Designing a nanobody against a Sphingomonas polymer-forming cytoskeletal protein

The target is a polymer-forming cytoskeletal protein from Sphingomonas, or possibly one domain of it: MQVVRGNVEGPITLEADTVLRGNVMGDVTVRPGCRLELRGNVMGDVVLEGNATARIKGNLMGDVVQAR

The starting binder is a 126-residue nanobody: QVQLQESGGGLVAAGGSLRLSCAASGNIFKNLAFGWYRQAPGKERELVASIFTDGAAAYADSVKGRFTISRDNAKNTVYLAMASLKPEDTAVYYCAAVLPDGDIEVSGPLRRKRYWGQGTQVTVSS

Structure prediction before any mutation:
């Protein structure tokens, strides 16, 4: 379980199960097999690849979209 | 149902300041997250500032240090204070609102319902 804090300038790709407590100024991509728990804020979309999942508890300005 | 109306746009000299307002209708103002987007001619609409339900704000790199987003729950209004304006800030500025889903688990696409204003023109002359 990875924890991301602070401000992230631009898009980020999560390659492990992650709790996001900070702010992301772009899209958040979740790799296959990974789970995002969003407790912070995302300006862009959450992009789920393959069987990735997310728990949305914080603020998401964009959509949840499915990628390959 | 939420209706949003922007105001405060206009023509301003480079280096100048403007304050945009976004008046929201309805009883759910304090439950909404808001964003200011802008769209210049021939470009896609871009998010420049957000203010979330907890009062936290986030900014695009292009406006950091120059723009400030705020909300006044008593007046059901969101503001965008713009300083040190540049010609590249010229655009139609749109207010948008999103109602958070609460605590939800998703494993596929989720389209967020967004409410949009009609926009207000900001023109920055050199």
């Amino acid at each position: 379980m990875q924890v991301v804090r602070g401000n992230v300038e631009g898009p980020i790709t999560l390659e492990a199960d992650t709790v996001l407590r900070g702010n992301v100024m772009g899209d958040v991509t979740v790799r296959p097999g990974c789970r995002l728990e969003l407790r912070g804020n995302v300006m862009g979309d959450v992009v789920l690849e393959g069987n990735a999942t997310a728990r949305i508890k914080g603020n998401l300005m964009g959509d949840v979209v499915q990628a390959r | 149902q939420v209706q949003l109306q922007e105001s405060g746009g206009g023509l301003v000299a480079a280096g100048g300041s403007l304050r945009l307002s976004c008046a929201a209708s309805g009883n759910i103002f304090k439950n909404l997250a808001f964003g200011w987007y802008r769209q210049a001619p021939g470009k896609e609409r871009e998010l420049v500032a957000s203010i979330f339900t907890d009062g936290a704000a986030a900014y695009a790199d292009s406006v950091k240090g120059r723009f400030t987003i705020s909300r006044d729950n008593a007046k059901n209004t969101v503001y965008l204070a713009m300083a040190s304006l540049k010609p590249e800030d010229t655009a139609v500025y749109y207010c948008a609102a999103v109602l958070p889903d609460g605590d939800i688990e998703v494993s596929g696409p989720l389209r967020r319902k967004r409410y949009w204003g009609q926009g207000t023109q900001v023109t920055v002359s050199s």

The site combines target strand residues, including A54, R55, I56 and V64, with loops bearing methionines M25, M43 and M61, asparagines N23, N41 and N59, and the acidic D63. The binder's CDR3 loop pairs its backbone with the strands, while CDR2 and the framework meet the loops. Numbering is sequential along each chain. All structures here are computed, and each binding outcome is estimated from them rather than measured.

How does predicted affinity change with the binder substitution P109S, in CDR3?

Prediction: It holds about steady, and the starting design remains the running best. Proline rests against target Q66, whereas serine hydrogen-bonds to that residue's backbone. Binder V106 also loses its packing against target A54, so gain and loss may cancel.

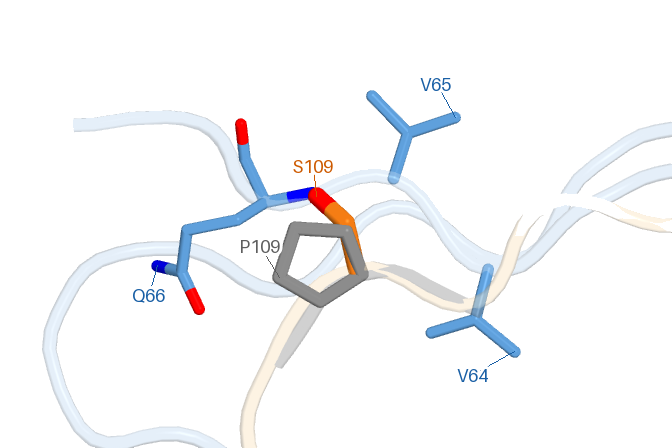
P109S is shown beside target V64, V65 and Q66, with the old side chain gray, the new one orange and target residues blue. Dashes in these pictures mark polar contacts in a single prediction; a bond that most other predictions lack is treated as absent in the text.

Would D103L, in CDR3, be a step backward for this binder?

Prediction: Yes, modelled binding worsens, and the substitution is dropped. The aspartate forms a salt bridge with target R55 and lies against K57. Leucine touches both but cannot pair with their positive charge, which probably explains the decline. Binder I104 also stops packing against target I56.

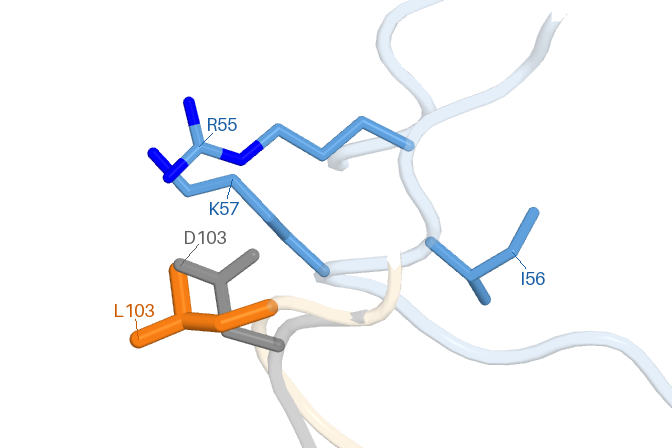
D103L is shown with target R55, I56 and K57.

Is the D103T variant likely to gain or lose affinity for the target?

Prediction: It is expected to lose affinity, so aspartate stays. Threonine likewise touches target R55 and K57 without a salt bridge, and the packing of binder I104 against target I56 again disappears. Binder E105 switches its salt bridge from target R35 to R55. Polarity alone seems a poor replacement for charge.

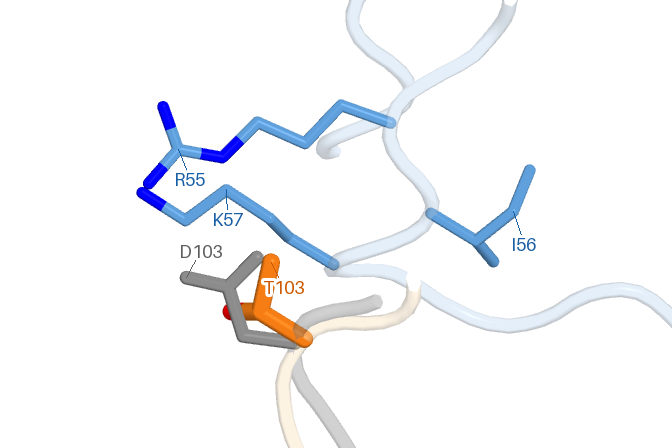
D103T is shown with target R55, I56 and K57.

What happens to predicted affinity with F52Y/P100V/G108D, spanning CDR2 and CDR3?

Prediction: It falls sharply, and none of these is kept. Binder F52 lies against target N41, N59 and M61. In a shifted pose, tyrosine instead meets target N23, M25 and M43 and hydrogen-bonds to the V24 backbone. Binder position 100 stays peripheral, D108 finds no steady partner, and D103 loses its hold on target R55 and K57. The shift may explain the fall, but no single substitution can be blamed.

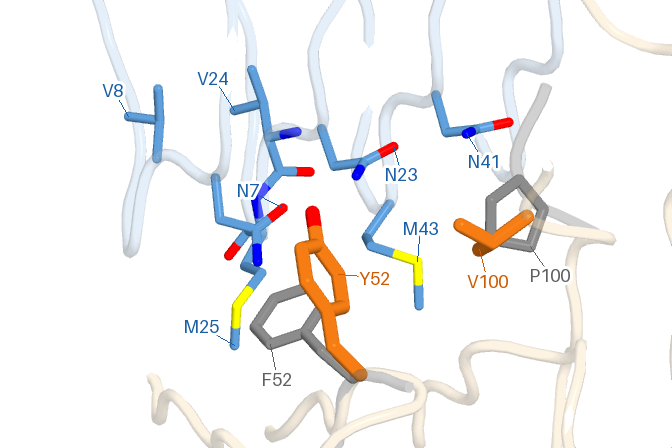
F52Y and P100V are shown with the old binder laid onto the new pose, near target residues including N23, V24, M25, N41 and M43.

Would V106E, in CDR3, set the binder back?

Prediction: Yes, computed binding weakens, and valine stays. Valine shares a backbone hydrogen bond with target A54 and nestles against A54 and V64. Glutamate trades these for a salt bridge to target R35 and contact with T53. The charge pair apparently cannot repay the lost strand pairing and nonpolar fit.

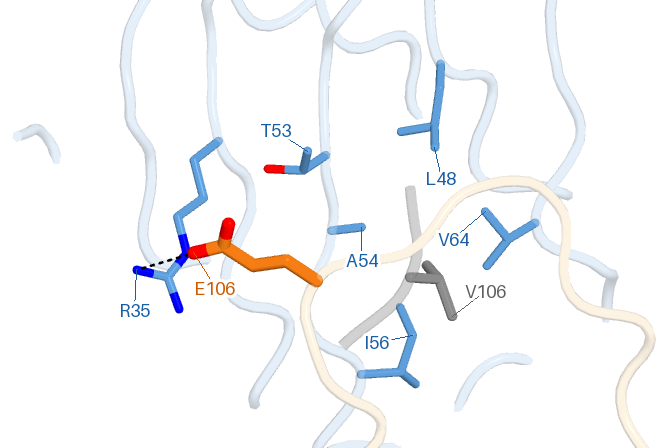
V106E is shown with target R35, L48, T53, A54, I56 and V64.

Is A58L, in CDR2, likely to raise or lower affinity?

Prediction: It is expected to raise affinity, and the variant becomes the running best. Alanine reaches only target M25, while leucine spans N23, M25 and M43. Flexible, nonpolar methionines mould well around a leucine, so fuller coverage of this patch is the likely benefit. Binder R112 also gains packing against target D63.

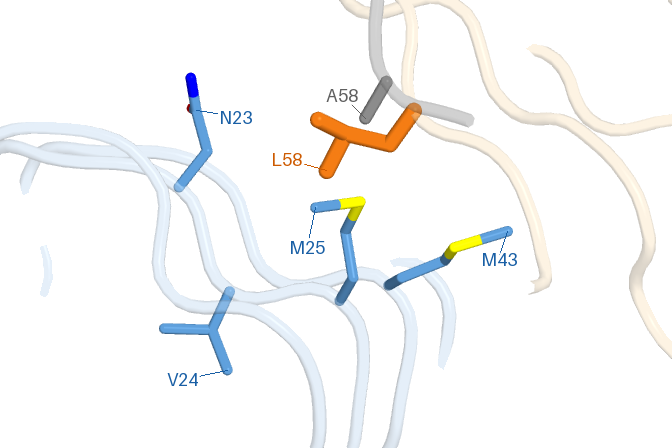
A58L is shown with target N23, V24, M25 and M43.

How does predicted affinity respond to E105L, in CDR3?

Prediction: It stays about level, and the running best is unchanged. Leucine gives up the glutamate's salt bridge with target R35 but still leans on R55. That bridge may be worth little, as is common for charge pairs exposed to water.

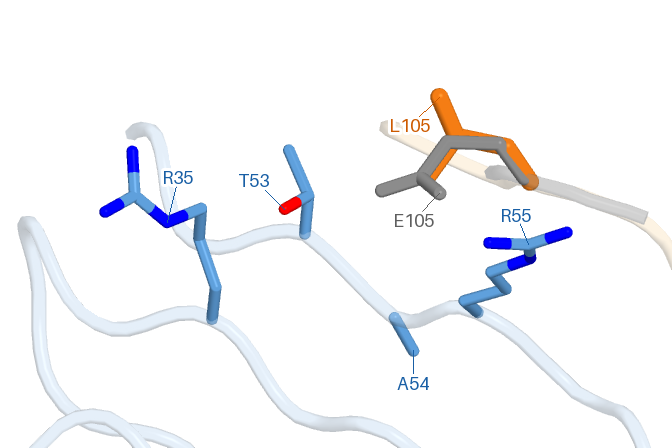
E105L is shown with target R35, T53, A54 and R55.

Would F52I/Y59F/P109L, across CDR2 and CDR3, be a step backward?

Prediction: Yes, modelled binding worsens greatly, and the set is discarded. Isoleucine keeps target N41 and picks up M43, but loses the ring's contacts with V42, N59 and M61. Binder T53 and D54 lose their hydrogen bonds to target N59 and N41. Binder position 59 goes from faint contact to nothing steady, and 109 moves from target Q66 to V65. Losing the ring is a plausible cause, though it is not isolated here.

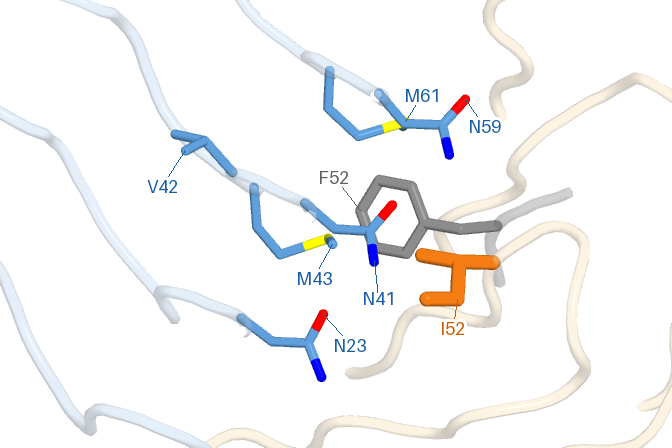
F52I is shown with target N23, N41, V42, M43, N59 and M61.

Is the L58K/G108A/P109V variant, altered in CDR2 and CDR3, likely to gain or lose affinity?

Prediction: It is expected to lose a great deal and is not carried forward. The binder cannot be placed reliably on the target, so there are no new contacts to interpret. A charged lysine may suit target M25 and M43 poorly, and replacing glycine and proline could reshape CDR3, but both ideas are conjecture.

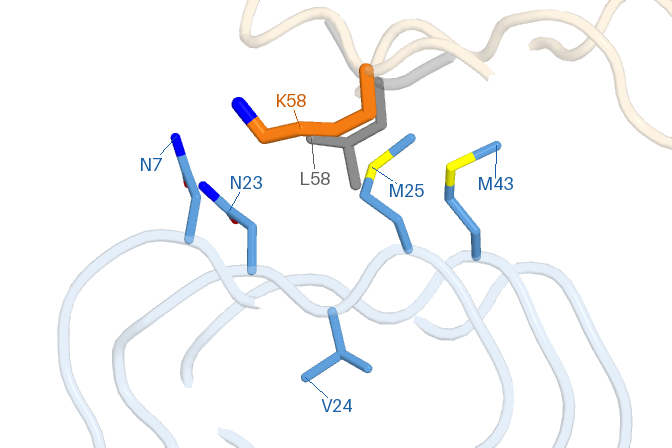
L58K is shown with target N7, N23, V24, M25 and M43.

What does G35V, in CDR1, do to predicted affinity?

Prediction: It falls, and glycine stays. Valine presses against target M61, which glycine only grazes, but binder D54 loses its hydrogen bond to target N41 and binder R112 its packing against target D63. Extra bulk here may nudge other contacts apart.

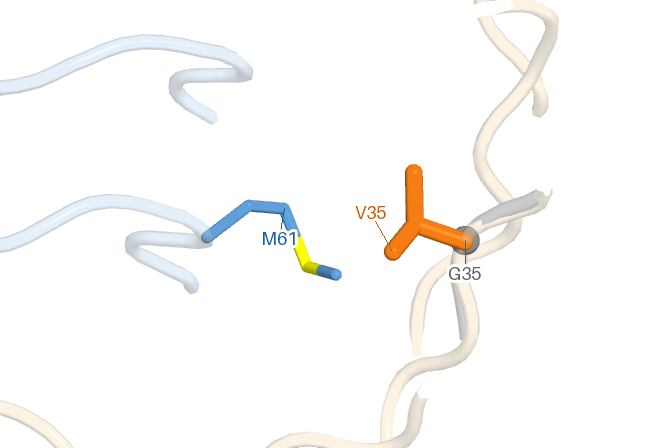
G35V is shown with target M61.

Would G35D/A56V/L58I, in CDR1 and CDR2, cost the binder ground?

Prediction: Yes, computed binding is much weaker, and the running best stands. Binder position 35 still only brushes target M61, as 56 does target N23 and N41. Isoleucine keeps target M25 and M43 but loses N23. These modest changes hardly explain so large a drop. A charge beside the nonpolar target M61 may contribute, but the effects cannot be separated.

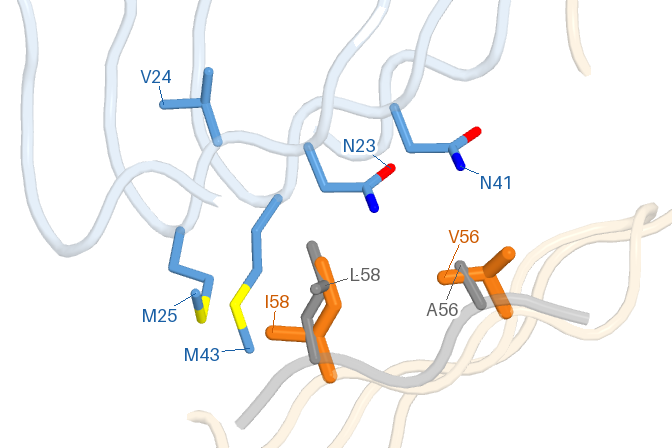
L58I and A56V are shown with target N23, V24, M25, N41 and M43.

Is R111Q, in CDR3, likely to strengthen or weaken binding?

Prediction: Probably neither, as predicted affinity roughly holds, and arginine is retained. Its salt bridge with target D63 gives way to a glancing contact from glutamine. Binder R114 also pairs with target D63, which may make this bridge dispensable.

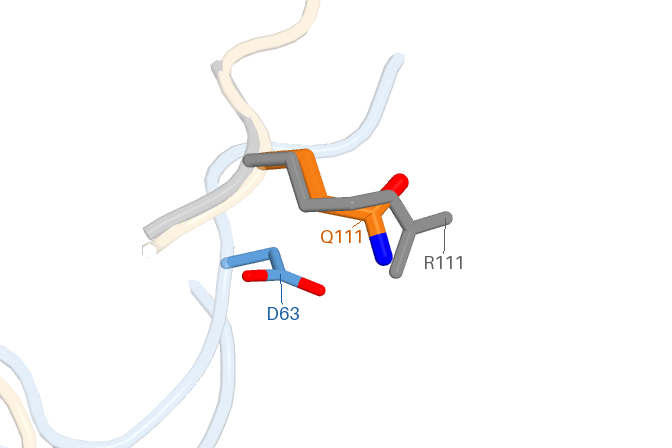
R111Q is shown with target D63.

What change in predicted affinity follows from R114G, in CDR3?

Prediction: It falls, and the substitution is dropped. This arginine forms a salt bridge with target D63, lies against G62 and hydrogen-bonds to the backbone of M61 and G62. Glycine keeps none of that, and binder T53 and D54 also lose their hydrogen bonds to the target. The backbone bonds may be why binder R114 matters more than R111.

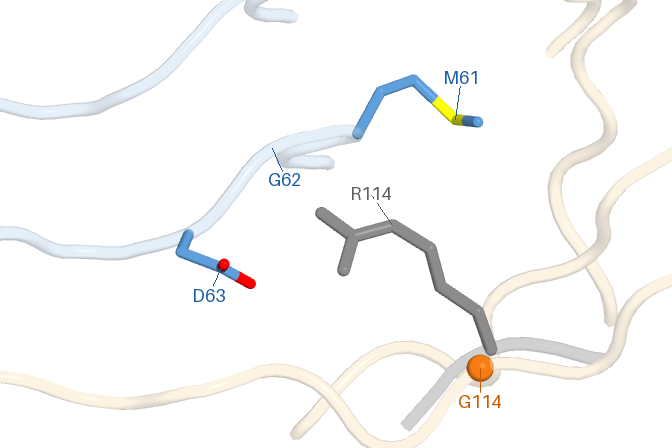
R114G is shown with target M61, G62 and D63.

Would V106I, in CDR3, be a step backward?

Prediction: Yes, modelled binding worsens, so valine stays again. Isoleucine preserves the backbone bond to target A54 and the packing against A54 and V64, so the contacts do not explain the loss. The space may be too snug for an extra carbon.

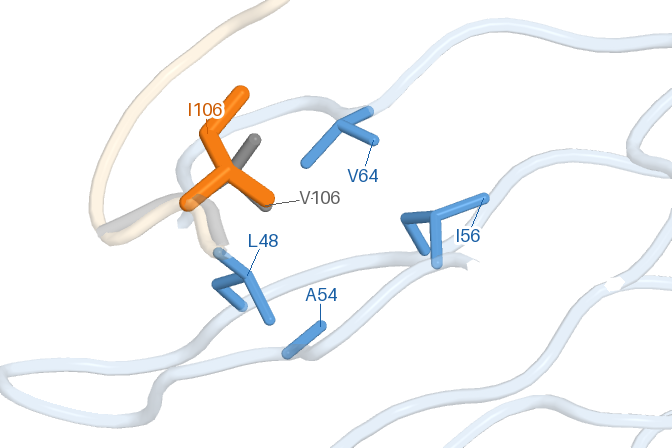
V106I is shown with target L48, A54, I56 and V64.

Is the A33N variant, changed in CDR1, likely to gain or lose affinity?

Prediction: It is expected to gain affinity and becomes the running best. Alanine scarcely reaches target N59 and M61, whereas asparagine sits against N59 and hydrogen-bonds to it. Binder T53 loses its own bond to that residue. Amides both donate and accept hydrogen bonds, which may make asparagine the better partner.

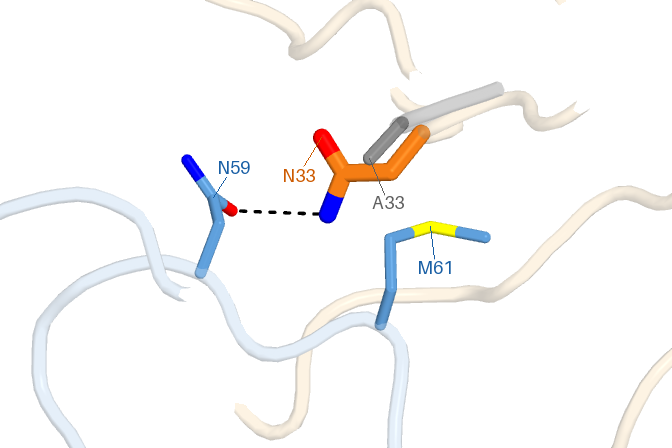
A33N is shown with target N59 and M61.

How does predicted affinity change with T53Q/E105L/R112Q, in CDR2 and CDR3?

Prediction: It rises, and all three substitutions join the running best. Binder Q53 hydrogen-bonds to target N59, which threonine now only skims. Binder L105 keeps contact with target R55 but lacks the bridge to R35. Binder Q112 sheds the arginine's packing, retains hydrogen bonds with target L60 and D63, and adds one to the G62 backbone. Binder S50 also settles against target M61. Since E105L alone is about neutral in an earlier design, the glutamines' new bonds are plausible contributors, though neither is tested alone.

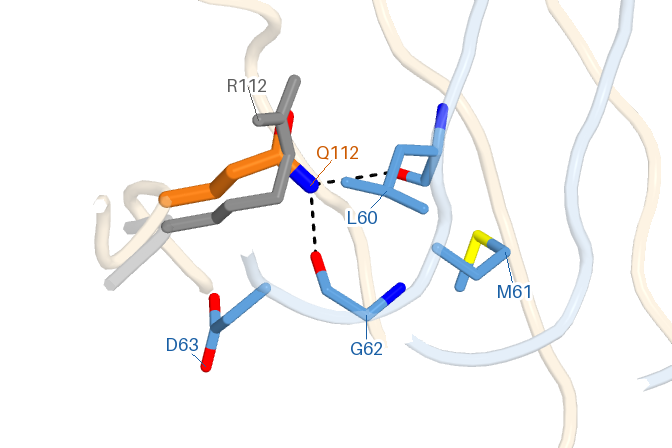
R112Q is shown with target L60, M61, G62 and D63.

Would F52M, in CDR2, move this binder backward?

Prediction: No, predicted binding more or less stands still, and phenylalanine is kept. Methionine holds on to target N41 and N59 but not M61. Binder Y37, D54 and R111 also lose contacts, at little apparent cost. Unlike tyrosine and isoleucine in the combined trials, methionine preserves contact with target N59, which may matter more than having a ring.

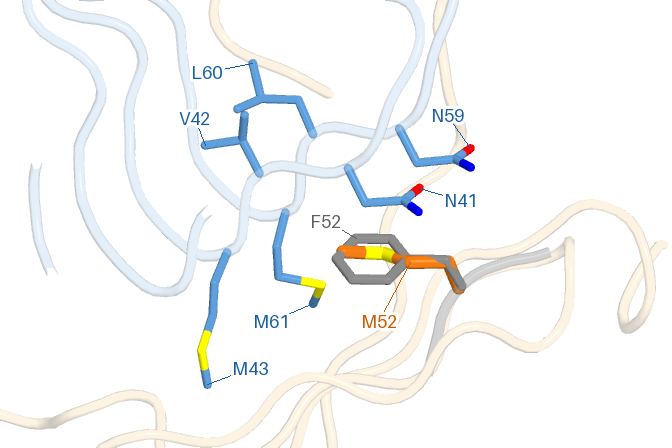
F52M is shown with target N41, V42, M43, N59, L60 and M61.

The best design overall carries A33N/T53Q/A58L/E105L/R112Q, has a confidently modelled interface and is predicted to bind far better than the start: QVQLQESGGGLVAAGGSLRLSCAASGNIFKNLNFGWYRQAPGKERELVASIFQDGAALYADSVKGRFTISRDNAKNTVYLAMASLKPEDTAVYYCAAVLPDGDILVSGPLRQKRYWGQGTQVTVSS

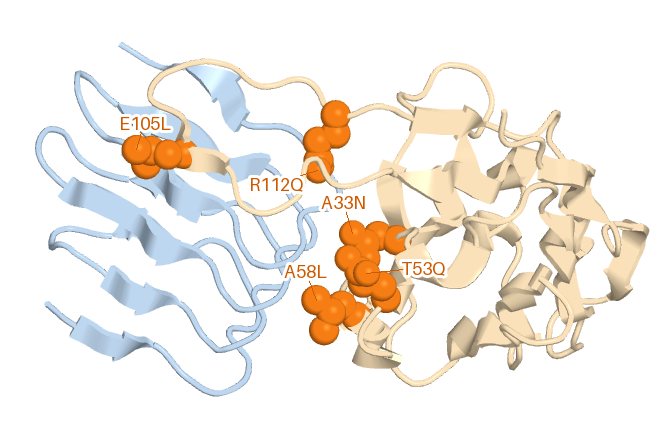
The whole final complex is shown with the target pale blue, the binder pale orange and side chains that differ from the start as orange spheres.

At the target's loops, the predictions favor nonpolar side chains against the methionines and amides against N59. On the binder, that means leucine at 58, phenylalanine or methionine at 52, and asparagine at 33. Glutamines at binder positions 53 and 112 are favored as part of a combination.

In the binder's CDR3, the favored design keeps the backbone pairing of I104, V106 and L110 with the target's strands, with valine preferred at 106. Charge appears most useful at binder D103, facing target R55, and at binder R114, facing target D63 and the nearby backbone. Binder positions 105, 109 and 111 tolerate the single substitutions tried.

The predictions argue against replacing binder D103 with a neutral residue, stripping away R114, enlarging G35, or adding bulk or charge at V106. Tyrosine or isoleucine at binder position 52 and lysine or isoleucine at 58 also call for caution, though that evidence comes only from combined substitutions.